Designing an antibody Fv against an XRE family transcriptional regulator

The target was an XRE family transcriptional regulator from Parafrankia sp. EUN1f, or possibly one domain of it.

Target sequence: MMAVMASTTVRVDGTEIRRRRIWLRYPQREMAAKIGMDQGYLSRLECGRRDRVSVQMLARIEAHLGRLDEPASTPRPSIPVESS

Starting Fv: VH: EVHLVESGGALVKPGGSLKLSCAASGFTLSNRMMSWVRQTPDKRLEWVATILNDEGLIYYPDSVKGQFTISRDNAKNTLYLQMSSLKSEDTAMYYCSIRKSVSEVYWGQGTSVTVSS VL: DVLMTQTPLSLPVSLGDQASISCKSSQSLLEEDGDNYLEWYLQKPGQSPKLLVYKASNRASGVPDRFSGSGSGTDFTLKISRVEAEDLGTYYCFQDVNDPGAFGGGTKLEIK

Co-folded model of the target and the binder:
């Protein structure tokens, strides 16, 4: 059996990531740089071409967007509530 | 149901230009990963352009960089491929494709481009 | 650019045979999320390509379980346990882990 050296990964809701990023008016390039993610990968997450990140990366995303399994707590209440 | 319909393929002379369209129905193109893929007469498939998002993240292979331009009009739900300086090597069936998820991708029926004197 | 090498280029079979198609990539297709993003497509005569397998080993919706994908890193295999007439056509592997995306050269599955 091959030894697995990679970080643990988790499935993420890319639609919710995109919704919150846009809610904050956070340019995709800028957020990708701040969390240390390739912009192409972030774009693929947001459009559904990828759907997992490392646990460490999830923590960085959530530091910027809030916990993805909870309702958004950002200051833009006029944006629709999170998707089903 | 997702339908993609390509149009605009034609016979053109070398050095000419052509703009292909891909009209989508049953699915909104906004912020989707979409691509143009061509199939040359020898049946090889070649990816030629991808638009990853509405924020201008676009990729081309070196073989067509500077020659092809991908764009989309979200209001018309239509993807475009502008081709210039066409060469005989660009003769192919051109497909558009749209990625809906890790497990779902849709292709149109293709539109034929022939570059010949 | 990533080179995707498929073998064989032509695979003549009798119906009911097992078929095996190889795809080798010049660069690893292991993504930072731990999955291998290698896809298999089938193009039947007169049709556009259709997705058969995603993430190296997962069958797309509606794909019969006689299709199975395997492999990791740079070496991948598609197997068809019992070839049926509807399986005939050309098979392509594809990657977009490394931009630009790239297809293999194709494997034509045809009757002996």
């Amino acid at each position: 059996m091959m030894a697995v050296m990679a970080s643990t990964t988790v499935r993420v809701d890319g639609t919710e990531i995109r919704r919150r990023r846009i809610w904050l008016r956070y340019p995709q390039r800028e957020m990708a740089a701040k969390i240390g993610m390739d912009q192409g990968y972030l774009s693929r997450l947001e459009c559904g071409r990828r759907d997992r990140v490392s646990v460490q990366m999830l923590a960085r995303i959530e530091a910027h967007l809030g916990r993805l399994d909870e309702p958004a707590s950002t200051p833009r209440p006029s944006i629709p509530v999170e998707s089903s | 149901e997702v339908h993609l319909v390509e149009s605009g393929g034609a016979l053109v002379k070398p050095g000419g230009s052509l703009k292909l369209s891909c009209a989508a129905s049953g699915f909104t193109l906004s912020n989707r990963m979409m691509s143009w893929v061509r199939q040359t007469p020898d049946k090889r498939l070649e990816w030629v352009a991808t638009i990853l998002n509405d924020e201008g993240l676009i990729y081309y292979p070196d073989s067509v960089k500077g020659q092809f331009t991908i764009s989309r009009d979200n209001a018309k739900n239509t993807l475009y491929l502008q081709m210039s300086s066409l060469k005989s090597e660009d003769t192919a069936m051109y497909y558009c494709s749209i990625r809906k998820s890790v497990s779902e991708v849709y292709w149109g029926q293709g539109t034929s481009v022939t570059v010949s004197s | 650019d990533v080179l995707m090498t498929q073998t064989p280029l032509s695979l003549p079979v009798s119906l009911g045979d097992q078929a095996s198609i190889s795809c080798k990539s010049s660069q690893s297709l292991l993504e930072e999320d731990g999955d291998n993003y290698l896809e298999w497509y089938l193009q039947k005569p007169g049709q556009s390509p259709k997705l058969l397998v995603y993430k190296a080993s997962n069958r797309a919706s509606g794909v019969p379980d006689r299709f199975s994908g395997s492999g990791s890193g740079t070496d991948f295999t598609l197997k068809i346990s019992r070839v049926e007439a509807e399986d005939l056509g050309t098979y392509y592997c594809f990657q977009d882990v490394n931009d630009p995306g790239a297809f293999g050269g194709g494997t034509k599955l045809e009757i002996k």

The site included helical residues R18, R21, Q28, Q39, Y41, S43, R44 and C47, a loop from G48 to D51, and R52 on a strand. Target residues carry no prefix, while H: and L: mark the antibody's heavy and light chains, each numbered sequentially. All structures and binding outcomes here were computed, and none was measured. Each design was compared with the parent sequence, meaning the best one up to that point.

1. The mutations were R to Y at position H:99 and E to Q at L:39. The arginine had pressed against the like-charged R49, with which the glutamate formed a salt bridge. The design ranked about the same and was not kept. In a shifted pose, H:Y99 lay against C47 and R49, while L:Q39 had no lasting contact. Removing a repulsion and an attraction together may have cancelled out.

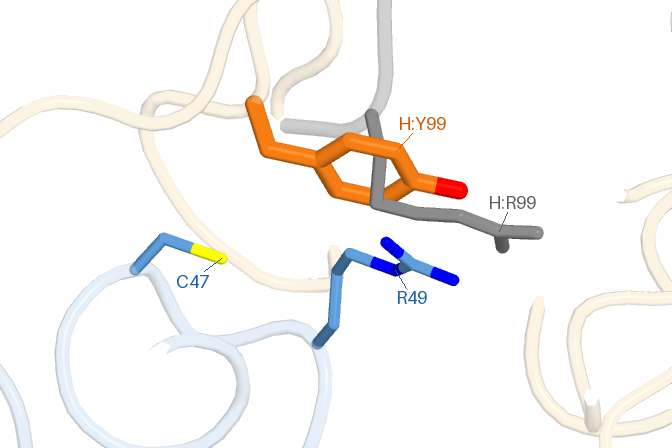
R to Y at H:99 beside target C47 and R49, with the old side chain gray, the new one orange and target residues blue. The close-ups each come from a single predicted structure, whose polar contacts are dashed; the discussion ignores those that don't recur across predictions.

2. This design combined L to D at H:52, N to Y at H:53, E to F at L:31 and Y to E at L:37. Originally, H:L52 touched S43 and R44, H:N53 hydrogen-bonded to Q28, L:E31 touched Y41 and paired with R50, and L:Y37 rested on R50. The predicted effect was strongly negative. No reliable pose emerged, though losing two partners of R50 was a plausible cause.

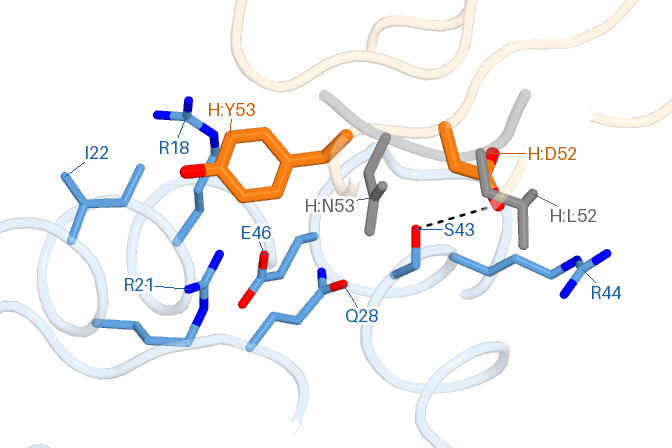
L to D at H:52 and N to Y at H:53, with target residues including Q28, S43 and R44.

3. L to K at H:52 and E to R at L:32 replaced residues touching S43 and R44, and Y41, respectively. The design ranked worse. Its placement was uncertain, but added positive charge probably suited this arginine-rich surface poorly.

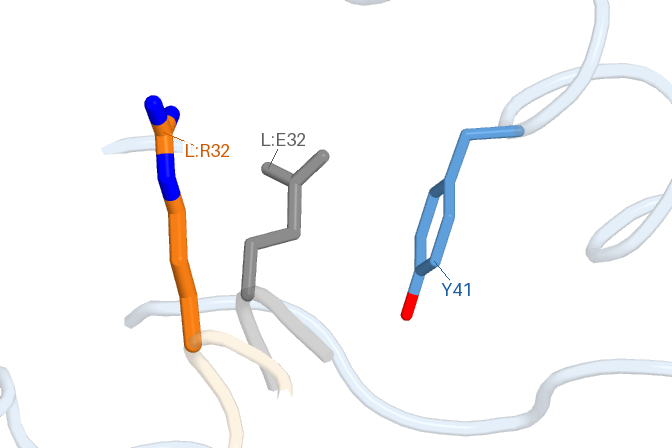
E to R at L:32 near target Y41, overlaid on the parent's pose.

4. The light chain received G to A at L:34, Y to S at L:37, D to E at L:96 and D to W at L:99. The glycine had no stable contact, the tyrosine touched R50, L:D96 bridged R49 and R50, and L:D99 bridged R44. Together these were predicted to diminish binding. Without a dependable pose, disrupted arginine contacts remained only a likely explanation.

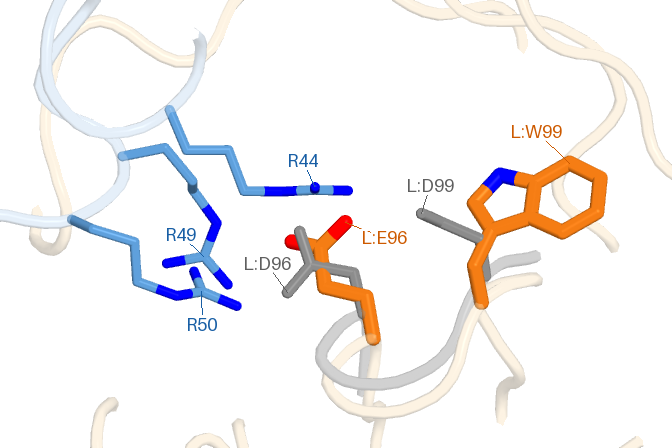
D to E at L:96 and D to W at L:99, overlaid on the parent's pose near target R44, R49 and R50.

5. E to Y at L:31 and Y to K at L:37 changed two residues that contacted R50, the glutamate through a salt bridge. This design ranked far worse and could not be placed with confidence. Removing an acid and adding a lysine probably made the loop inhospitable to R50.

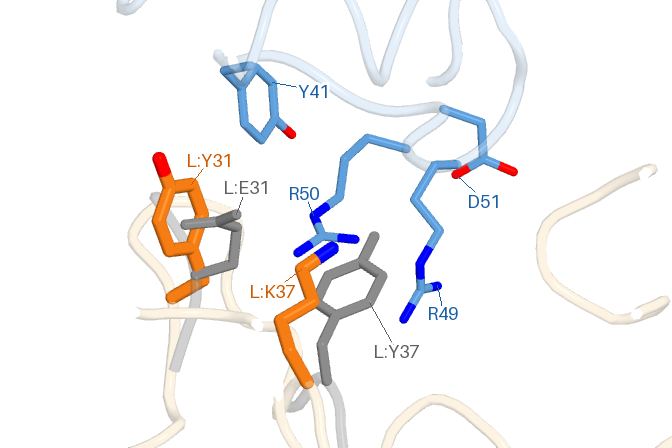
E to Y at L:31 and Y to K at L:37, overlaid on the parent's pose near target Y41, R49, R50 and D51.

6. N to V at H:31 was paired with D to N at H:54. The asparagine had rested against R18, which the aspartate only grazed. The predicted effect was negative. H:V31 still touched R18, H:N54 had no steady partner, and L:E32 lost Y41. Less polarity and negative charge near R18 may have been responsible.

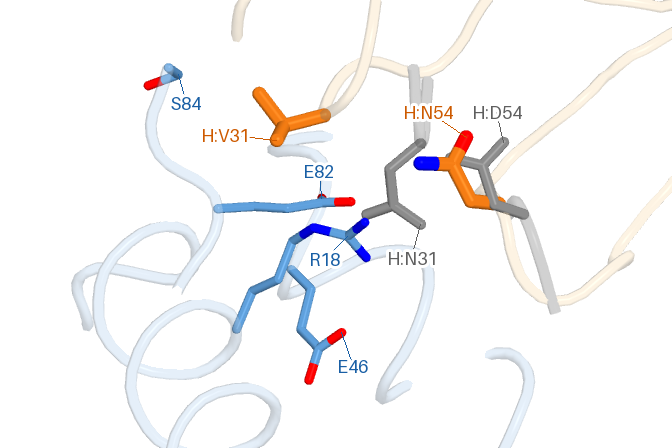
N to V at H:31 and D to N at H:54, with target R18 and E46.

7. The mutations were R to D at H:99, which faced R49, and V to W at L:97, which brushed R50. The predicted effect was neutral, so the parent sequence stayed. H:D99 formed a salt bridge with R49, and L:W97 remained peripheral. However, L:E31 lost its salt bridge to R50 and H:V102 lost contact with it, perhaps offsetting the gain.

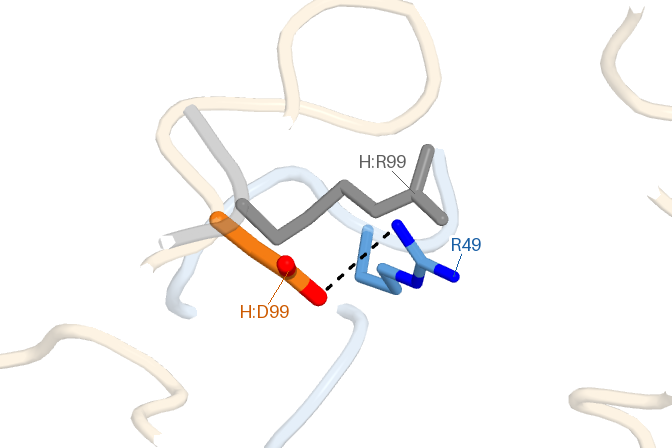
R to D at H:99 beside target R49.

8. V to I at H:102 accompanied Y to F at L:37. Both old residues touched R50, and the valine also made a backbone-to-backbone hydrogen bond with G48. These conservative mutations were predicted to diminish binding sharply. No trustworthy pose was available to show whether the added methyl group or the missing hydroxyl mattered.

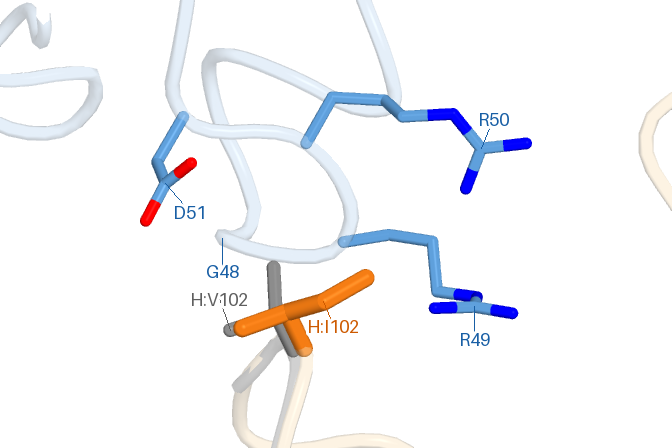
V to I at H:102, overlaid on the parent's pose near target G48 to D51.

9. R to K at H:32 altered a residue that skimmed C47, and R to S at H:99 replaced the arginine facing R49. The design ranked better and became the parent sequence. H:K32 stayed marginal, H:S99 touched R49, and H:V102 gained D51. Relief of charge repulsion probably helped. Tyrosine and aspartate had relieved it too, but those designs lost other contacts.

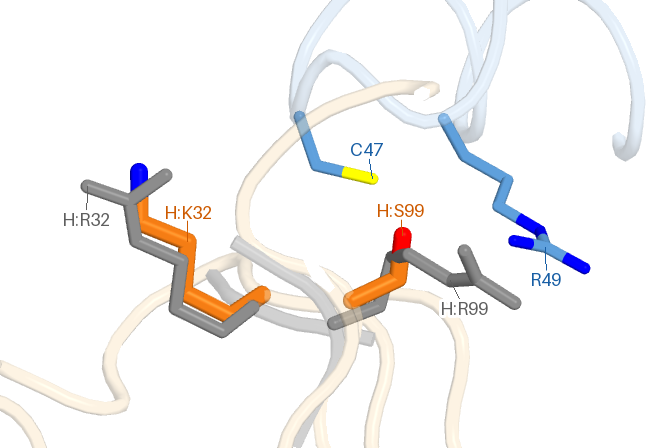
R to S at H:99 and R to K at H:32, with target C47 and R49.

10. N to L at H:53 removed a hydrogen bond partner of Q28, while E to Y at L:32 changed a residue lying against Y41. The pair was predicted to boost binding and was carried forward. H:L53 nestled among R18, S43, E46 and C47, and L:Y32 kept the Y41 contact. R18 gained a hydrogen bond from H:N31 and a salt bridge from H:E55, although that glutamate also neared the like-charged E46. Broader packing or the pairing of aromatic rings could explain the gain.

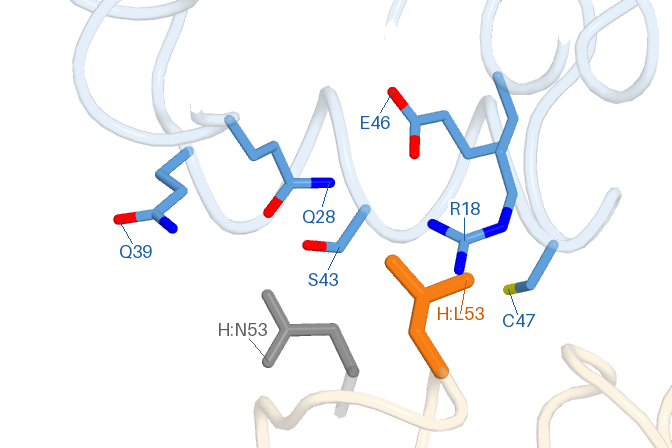
N to L at H:53, with target R18, Q28, S43, E46 and C47.

11. This design carried S to H at H:99 and V to I at H:102. The serine by now hydrogen-bonded to R49, and the valine bonded to the G48 backbone and touched R50 and D51. The ranking was essentially unchanged, and neither mutation was kept. Both hydrogen bonds disappeared, but both new residues lay against R49, perhaps compensating. Tolerance of isoleucine here cast suspicion on L:F37 in design 8, though the parents differed.

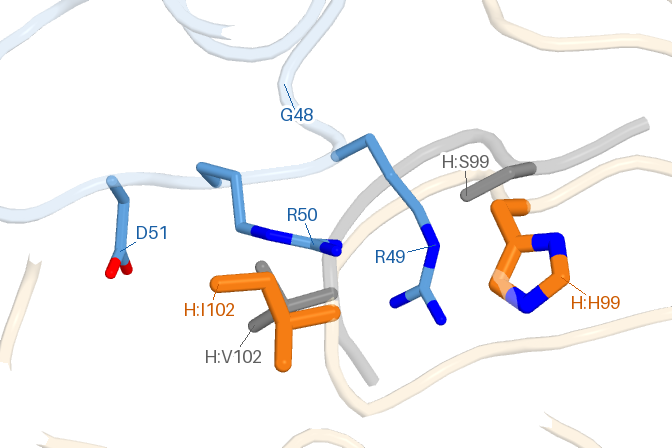
S to H at H:99 and V to I at H:102, with target G48 to D51.

12. E to L at L:31 and D to W at L:96 replaced the acids that paired with R50 and, for L:D96, also R49. The predicted effect was strongly negative. The Fv adopted a different pose, with L:L31 against L24 and L:W96 touching and hydrogen-bonding to W23. The acids had probably anchored the original orientation.

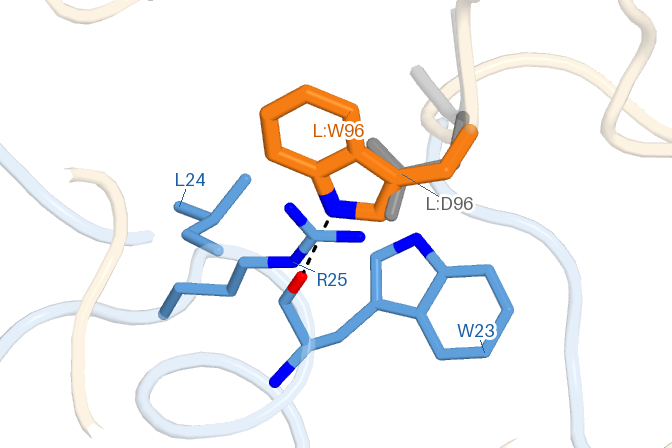
D to W at L:96 near target W23, L24 and R25, with the parent overlaid on the variant's pose.

13. The mutations were E to V at H:55, S to R at H:99, S to H at H:101 and Y to T at L:37. H:E55 had bridged R18 and R21, H:S99 bonded to R49, H:S101 grazed G48, and L:Y37 touched R50. The design ranked much worse. H:V55 only brushed R18 and H:R99 again confronted R49, while H:H101 and L:T37 kept the old contacts. Lost salt bridges and renewed repulsion were the likeliest causes.

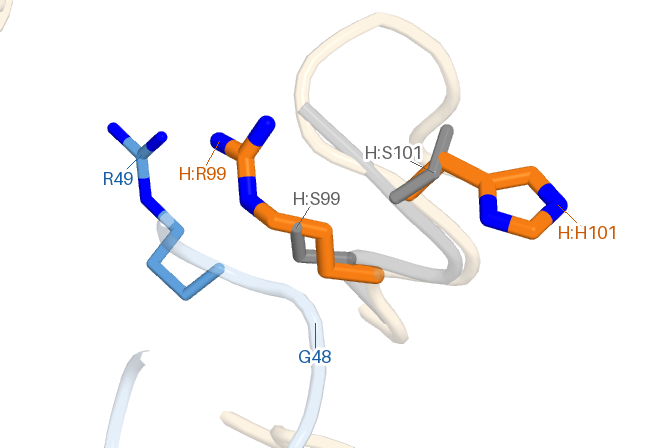
S to R at H:99 and S to H at H:101, with target G48 and R49.

14. N to K at H:31, L to P at H:53, S to T at H:101 and D to A at L:96 came together. The old residues had, respectively, bonded to R18, sat among R18, S43, E46 and C47, skimmed G48, and bridged R49 and R50. This set was predicted to diminish binding greatly, and its pose was unresolved. A lysine near R18, a loop constrained by proline and the missing acid could each have contributed.

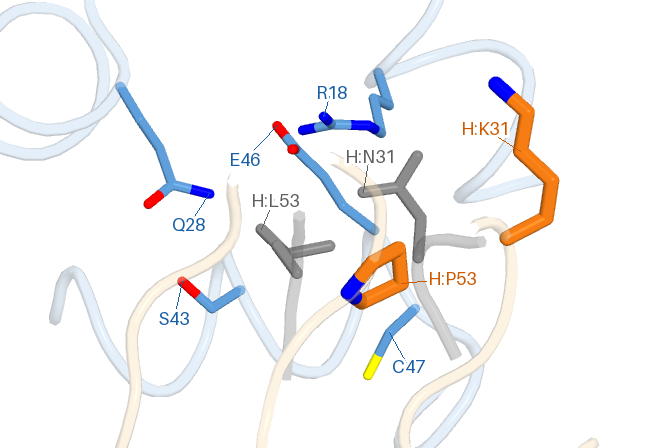
N to K at H:31 and L to P at H:53, overlaid on the parent's pose near target R18, S43, E46 and C47.

15. This design combined L to I at H:52, L to D at H:53, L to N at H:57 and G to F at L:101. H:L52 had touched C47, H:L53 the patch from R18 to C47, and H:L57 S43, while the glycine had no regular partner. It ranked better and became the parent sequence. H:D53 and H:N57 each hydrogen-bonded to Q28 and S43, H:I52 touched S43 and C47, and L:F101 only grazed R44. H:E55 bonded to Q28 and Q39 but lost its R18 salt bridge and its proximity to E46, and L:D99 lost its bridge to R44. The new polar network plausibly outweighed the lost bridges, though no mutation was isolated.

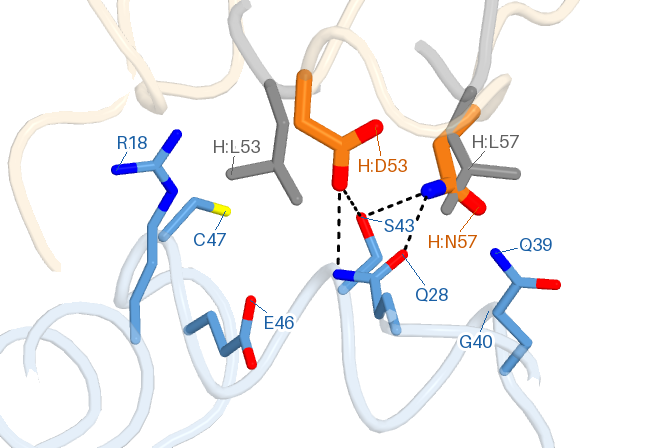
L to D at H:53 and L to N at H:57, with target residues including Q28, Q39 and S43.

Design 15 was the best overall, ranking far better than the start with a confidently predicted interface. It retained H:K32, H:I52, H:D53, H:N57, H:S99, L:Y32 and L:F101.

Final Fv: VH: EVHLVESGGALVKPGGSLKLSCAASGFTLSNKMMSWVRQTPDKRLEWVATIIDDEGNIYYPDSVKGQFTISRDNAKNTLYLQMSSLKSEDTAMYYCSISKSVSEVYWGQGTSVTVSS VL: DVLMTQTPLSLPVSLGDQASISCKSSQSLLEYDGDNYLEWYLQKPGQSPKLLVYKASNRASGVPDRFSGSGSGTDFTLKISRVEAEDLGTYYCFQDVNDPFAFGGGTKLEIK

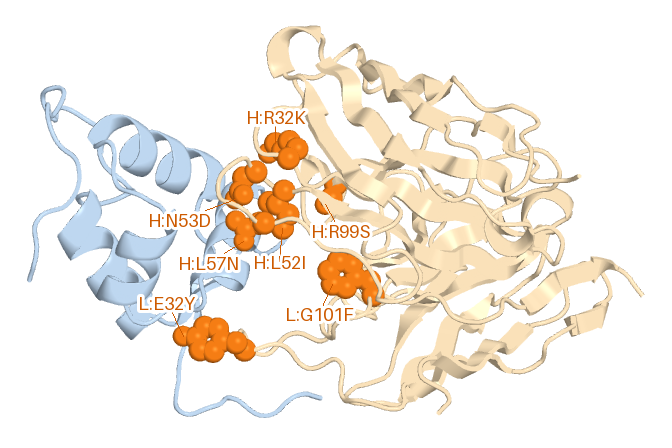
The final complex, with the target pale blue, the Fv pale orange and side chains that differ from the start as orange spheres.

The predictions favored holding R49 and R50 with acids at L:31 and L:96 and a tyrosine at L:37. Every design that mutated one of these ranked worse, although always alongside other mutations. Around them, the best design kept L:E39 paired with R49, L:K55 with D51, H:V102 against the G48 to D51 loop, and L:Y32 and L:D33 at Y41. A small neutral serine suited H:99, and histidine appeared tolerable.

On the helices, the predictions favored hydrogen-bonding side chains at H:53 and H:57 for Q28 and S43, an aliphatic residue at H:52, a glutamate at H:55 for R21, and an asparagine at H:31 beside R18. They argued against placing positive charges next to the target's arginines, and against trading the acids that hold R49 and R50 for hydrophobic side chains.